Refining a nanobody against a DUF1653 protein

The target is a DUF1653 domain-containing protein from an unclassified member of the Planctomycetota, and the sequence used here may be just one domain of it.

Target sequence: MNDIPIKVRAYSGYRAEERPMGFLLGDREYRVKEVLRSTHEERGGKRVRSFRVLTEEKEVYSLYYAEEEDQWYLETAF

The site combines strand residues (Leu25, Arg28, Glu29, Tyr30, Glu59, Tyr61, Leu74) with loop residues (Met1, Ile4, Gly26, Asp27, Glu57, Glu75, Thr76), offering hydrophobic, aromatic and charged side chains. The binder is a nanobody of 114 residues.

Starting binder: QVQLVESGGGLVQVGGSLRLSCVVSGSVSFLLVMGWYRQAPGKRREMVADIDLLGSTRYAGSVKGRFTISRDNAKKTSYLQMNNVKPEDTGVYYCRLISSGSYWGQGTQVTVSS

Backbone model:
Amino acid sequence: MNDIPIKVRAYSGYRAEERPMGFLLGDREYRVKEVLRSTHEERGGKRVRSFRVLTEEKEVYSLYYAEEEDQWYLETAF
Amino acid sequence: QVQLVESGGGLVQVGGSLRLSCVVSGSVSFLLVMGWYRQAPGKRREMVADIDLLGSTRYAGSVKGRFTISRDNAKKTSYLQMNNVKPEDTGVYYCRLISSGSYWGQGTQVTVSS
């Protein structure tokens, strides 16, 4: 199953690591309440920053940023 | 190519129940978000409910507690269970699919009568 390209609003302000603050599935907006885990990974020789997030609606989603592509994705493995 | 076909609309008495179905046919990459919108005469089309690929639901405040959205991914179908209907629920109900693009059904009329 292919992961879904998404738009993410990220914050990298003063002294904070960059982190997702929200994302869109189509026009449905999700607000990130908490980043539960973040890791730096390598997938097929490509650098990826992975995030497990809790939304304001208390659902957990897995997102990642593919650095070379400059593109965020939603993981769809269930 | 992609078609959304609504069914289940019709006449229902105040306080009654009705179940709408929307079947997606054609080739789509993902059933990302499935939803229901409605439009009464002279009013804007408004969101009623939607459900994402992980089962996270949202509802308009006016229907919360009375309507339930669900989906069956194997059948590529979404359902809107309408309970305790009110006159203000009258309108044309449209199903919506978000995939690689946004798709709409042609609509099904729901009329709530006393």

Numbering is sequential along each chain rather than by an antibody scheme. Each candidate edits the running best, initially the starting binder, and is compared with it. Every structure and outcome here comes from computation, with no binding measured.

Candidate 1. D52W is predicted to bind much more weakly. The binder's Asp52, in CDR2, rests against target Leu25 and Arg28 and hydrogen bonds to target Tyr30 and Tyr61. With tryptophan, no reliable binding arrangement emerges. Its large ring probably cannot fit this space or reach the tyrosine hydroxyls as aspartate does.

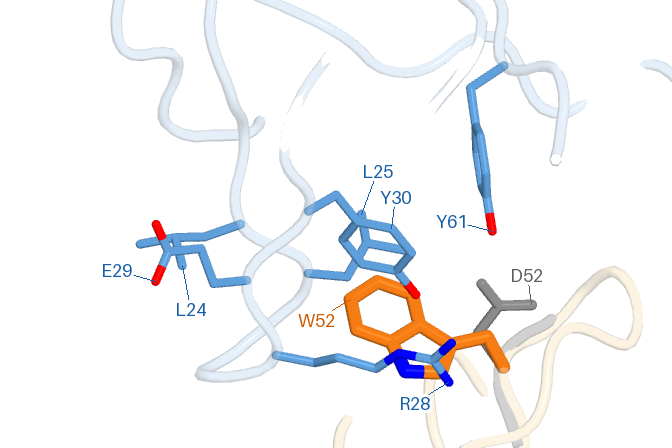
D52W overlaid on the earlier pose, with the old side chain gray, the new one orange, and target residues including Leu25, Tyr30 and Tyr61 blue. Dashes in these pictures mark polar contacts in a single prediction; the description keeps to bonds found in a majority of the models.

Candidate 2. L53I, L54F and R58S, all in CDR2, are together strongly disfavored by the calculation, which cannot place the binder with confidence. In the running best, Leu53 only grazes the target and Leu54 lies against target Tyr61 and Phe78. The binder's Arg58 forms a salt bridge with target Glu57 and a hydrogen bond to the backbone of target Glu29. Serine cannot supply that reach or charge, but the blame could lie with any of the edits.

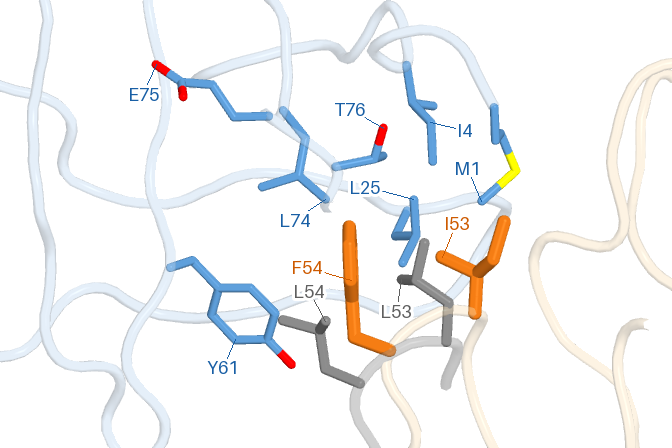
L54F and L53I near target Ile4, Leu25, Tyr61 and Leu74.

Candidate 3. F30S, S56N and I98S are computed to be favorable as a set, and all enter the running best. In CDR1, Ser30 gives up the phenylalanine's contacts with target Met1 and Ile4, while the binder's Leu53 settles against target Ile4 and Leu25. In CDR2, Asn56 stays beside target Glu59 and trades the serine's hydrogen bonds to target Arg28 for one to Tyr61. In CDR3, Ile98 touched target Gly26, whereas Ser98 hydrogen bonds to the side chain and backbone of target Asp27. The new polar pairings may explain the gain, though no edit is isolated.

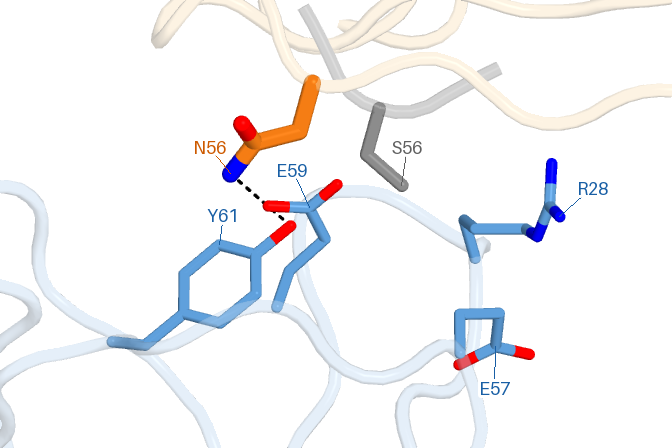
S56N among target Arg28, Glu57, Glu59 and Tyr61.

Candidate 4. With D52S, L54Q and G101D, the binder is predicted to bind far more weakly, and its placement is uncertain. Serine may be too short to bridge the target's tyrosines as Asp52 does. Glutamine puts a polar group where Leu54 meets target Tyr61, Leu74 and Thr76. Gly101, in CDR3, had no lasting contact to lose.

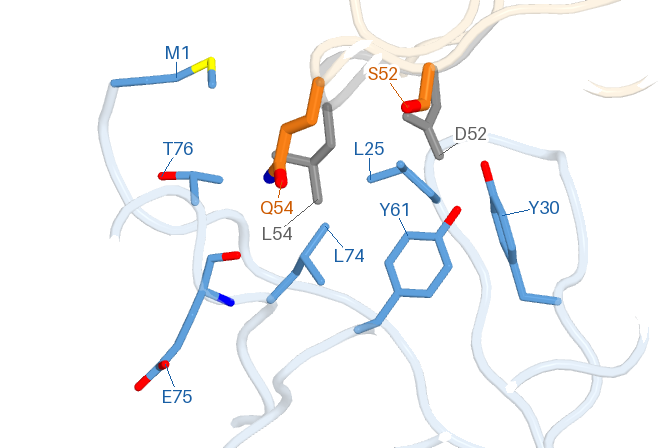
L54Q and D52S overlaid on the earlier pose, near target Tyr30, Tyr61, Leu74 and Thr76.

Candidate 5. The calculation heavily disfavors D52Q, N56H and S98D, giving no dependable model of the complex. All three replace hydrogen-bonding residues: Asp52 and Asn56 share target Tyr61, and Ser98 pairs with target Asp27. An aspartate facing Asp27 could be repelled, while glutamine and histidine may be too large for the tyrosine contacts.

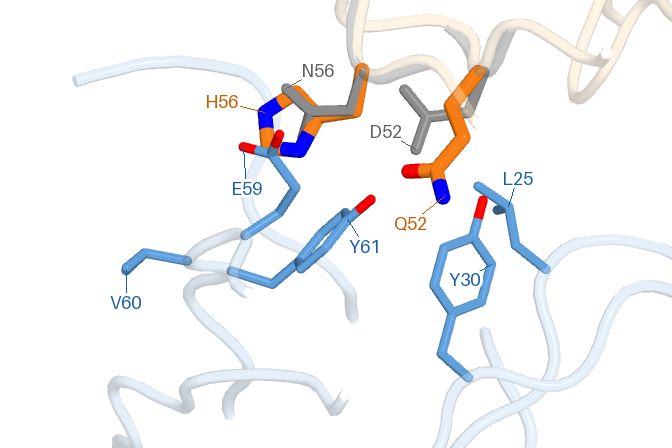
D52Q and N56H overlaid on the earlier pose, beside target Tyr30, Glu59 and Tyr61.

Candidate 6. T57A is predicted to bind more tightly and joins the running best. The CDR2 threonine had no persistent contact with the target, and alanine only brushes target Arg28. The neighboring binder residue, Asn56, gains a backbone hydrogen bond to Arg28. The benefit may therefore be indirect, with the smaller side chain letting the loop sit better.

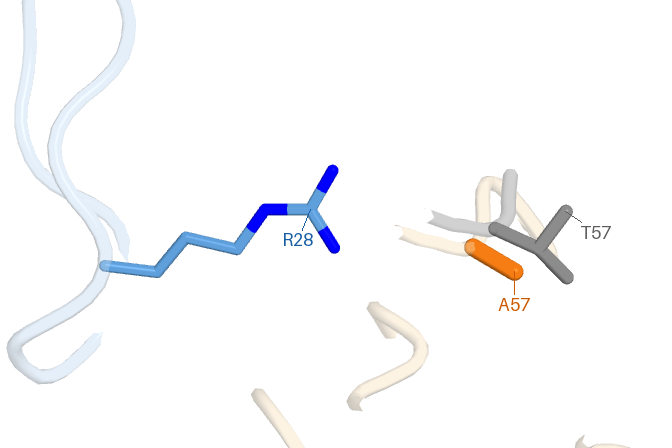
T57A beside target Arg28.

Candidate 7. D52K, L53D and R96L are computed to be highly unfavorable, with no trustworthy pose. Lysine reverses the charge and adds length at the position between the target's tyrosines. Aspartate brings charge to where Leu53 covers target Met1, Ile4 and Leu25. Leucine cannot make the salt bridge from Arg96, in CDR3, to target Asp27. Each is a plausible cause.

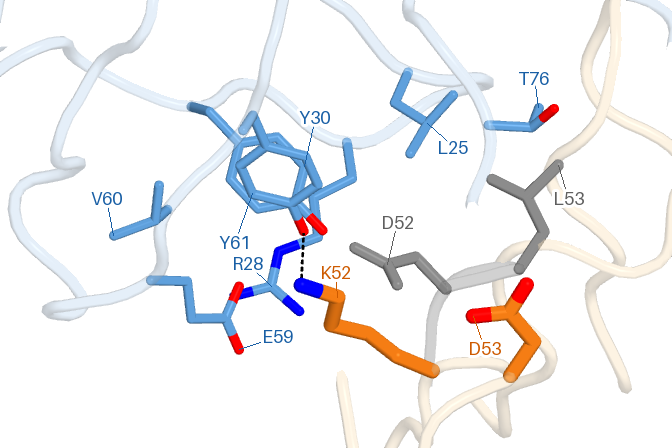
D52K and L53D near target Leu25, Arg28, Tyr30 and Tyr61.

Candidate 8. N56L is predicted to bind much more weakly. Leucine keeps the backbone hydrogen bond to target Arg28 and touches more of the target, adding Tyr30 and Glu57 to Glu59 and Tyr61. However, it loses the asparagine's hydrogen bond to Tyr61, and the binder's Arg58 no longer lies against Glu57. A hydrophobic side chain seems a poor match for these acids and hydroxyls, even when it covers more surface.

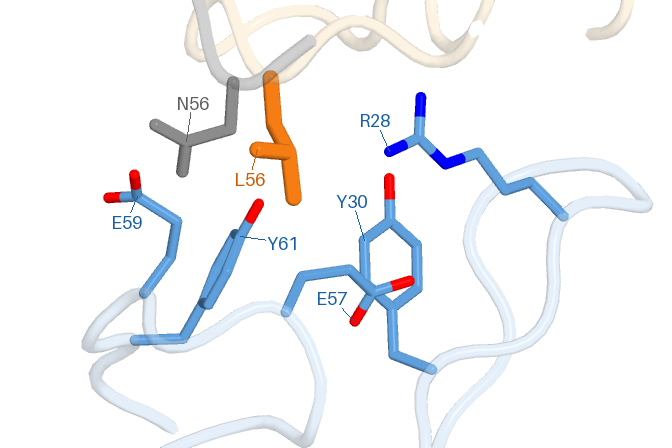
N56L among target Tyr30, Glu57, Glu59 and Tyr61.

Candidate 9. L53Y is disfavored by the calculation. Leucine contacts target Met1, Ile4 and Leu25, whereas tyrosine keeps Leu25 and exchanges the others for Leu74. The flat, longer side chain apparently fits this hydrophobic patch less well.

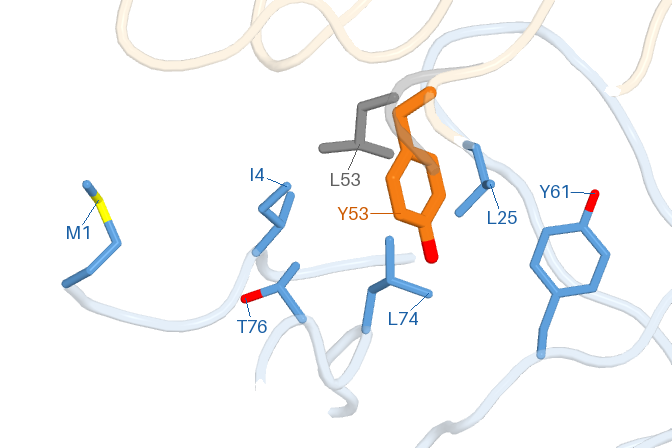
L53Y near target Met1, Ile4, Leu25 and Leu74.

Candidate 10. L32A leaves predicted binding about the same, so the running best keeps its CDR1 leucine. Alanine still touches target Leu25 but no longer reaches Ile4. Elsewhere, the binder's Asp52 gains a salt bridge with target Arg28, and its Asn56 loses some contact with target Tyr61. Either these shifts cancel, or the leucine's bulk contributes little.

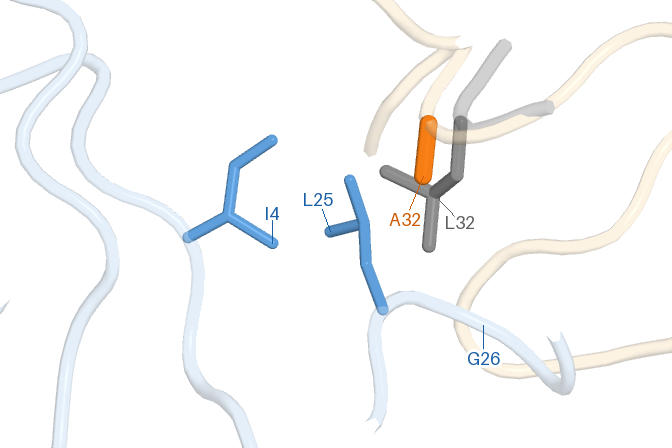
L32A next to target Ile4, Leu25 and Gly26.

Candidate 11. D52E is computed to be very unfavorable. Glutamate keeps the charge, touches target Leu25 and Arg28, and still hydrogen bonds to target Tyr61, but the bond to Tyr30 is gone. One extra methylene appears enough to spoil the bridge between the tyrosines, so a negative charge alone does not satisfy this position.

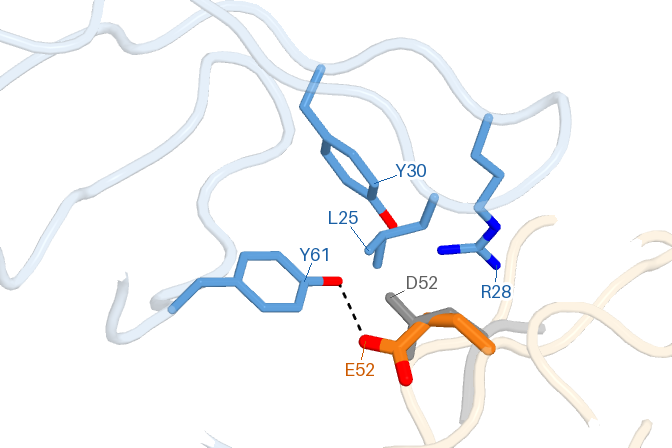
D52E among target Leu25, Arg28, Tyr30 and Tyr61.

Candidate 12. Combining M34L, D52G and L53I gives a binder predicted to bind far more weakly. Position 34, in CDR1, makes no consistent target contact with either residue. Glycine forfeits the hydrogen bonds from Asp52 to the target's tyrosines and only skims target Leu25 and Arg28. Ile53 holds on to target Met1 and Ile4 but loses Leu25. The missing hydrogen bonds are a likely cause, though the edits cannot be separated.

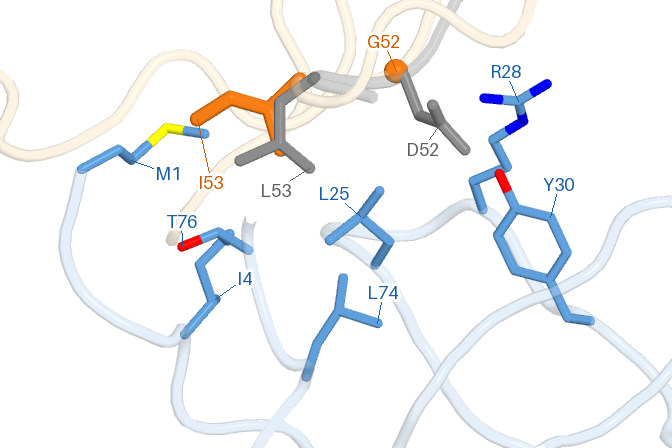
L53I and D52G near target Met1, Ile4, Leu25 and Tyr30.

Candidate 13. D52S, L53F and L54R are strongly disfavored by the calculation, and no convincing complex forms in the model. Serine again shortens the side chain that bridges target Tyr30 and Tyr61. Phenylalanine puts a ring on the patch where tyrosine fared poorly, and arginine brings charge to where Leu54 meets target Tyr61, Leu74 and Phe78. Their individual effects are unknown.

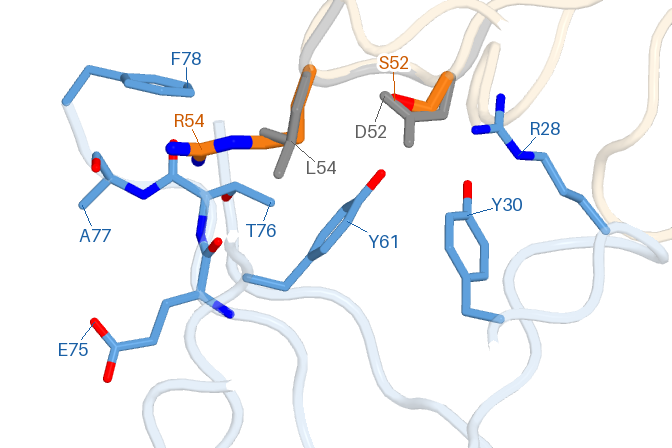
L54R and D52S overlaid on the earlier pose, near target Tyr30, Tyr61, Thr76 and Phe78.

Candidate 14. D50W is predicted to bind much more weakly, leaving the binder without a well-defined position. Asp50, in CDR2, forms a salt bridge with target Arg28. Tryptophan removes the charge and adds considerable bulk, and either change could disrupt the fit around that arginine.

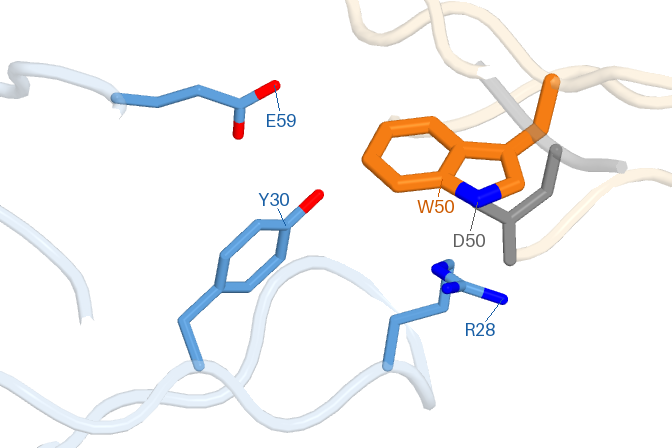
D50W near target Arg28, Tyr30 and Glu59.

Candidate 15. V33A, D50E and D52L are computed to be highly unfavorable, and the pose is unreliable. Alanine trims Val33, which lies in CDR1 against target Leu25 and Arg28. Glutamate lengthens the acid that pairs with Arg28, and leucine's side chain cannot hydrogen bond to the target's tyrosines. Since the edits arrive together, glutamate at position 50 cannot be judged on its own.

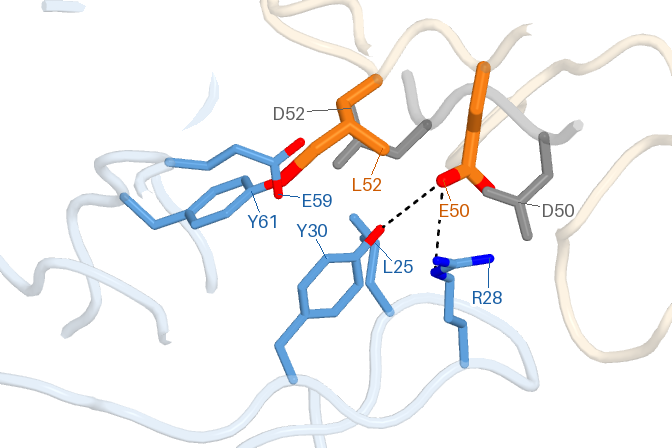
D52L and D50E among target Leu25, Arg28, Tyr30 and Tyr61.

Candidate 16. D52N is favored by the calculation and becomes the running best. Asparagine is nearly the same size and shape as aspartate. It retains the hydrogen bonds to target Tyr30 and Tyr61 and the contact with Leu25, and now also lies against Tyr30, as does the binder's Arg58. Some interactions are lost, including backbone hydrogen bonds between binder Asn56 and target Arg28 and between binder Ser98 and target Asp27. The net gain suggests that reach and hydrogen bonding matter more here than charge, perhaps because a neutral amide costs less to bury.

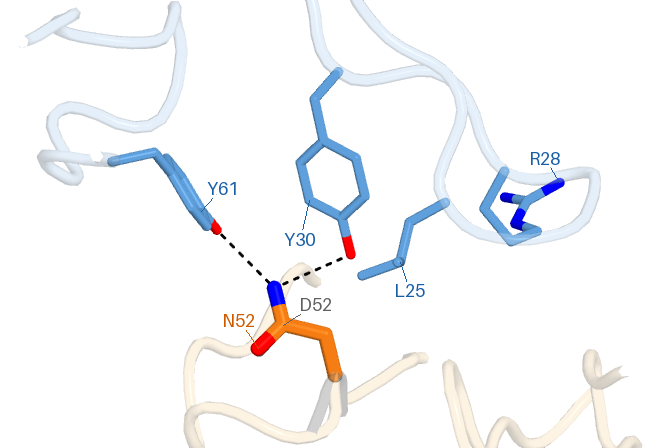
D52N among target Leu25, Arg28, Tyr30 and Tyr61.

The best design overall carries F30S, D52N, S56N, T57A and I98S. It is predicted to bind far more tightly than the starting binder, with a confidently modelled interface.

Final binder: QVQLVESGGGLVQVGGSLRLSCVVSGSVSSLLVMGWYRQAPGKRREMVADINLLGNARYAGSVKGRFTISRDNAKKTSYLQMNNVKPEDTGVYYCRLSSSGSYWGQGTQVTVSS

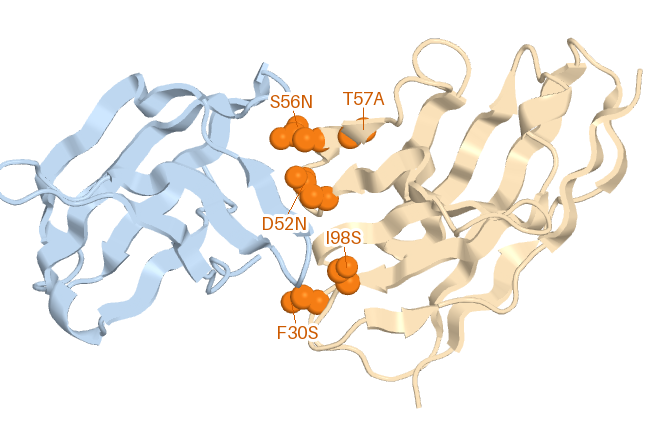
The whole final complex, with the target pale blue, the binder pale orange, and side chains that differ from the start as orange spheres.

Against this target, the predictions favor an interface centered on CDR2. Binder position 52 needs a short polar side chain that reaches both target Tyr30 and Tyr61, with asparagine preferred to aspartate. Asparagine also suits position 56, bonding to the same Tyr61, and alanine is preferred to threonine at 57. Around this polar center, the binder's Val33, Leu53 and Leu54 cover hydrophobic target surface, while position 32 tolerates a smaller residue.

The favored design also pairs binder Asp50 with target Arg28, binder Arg96 and Ser98 with target Asp27, and binder Arg58 with the backbone of target Glu29, although of these binder positions only 50 is edited alone. The clearest things the predictions advise against are tryptophan at 50 or 52, a longer acid at 52, tyrosine at 53 and leucine at 56.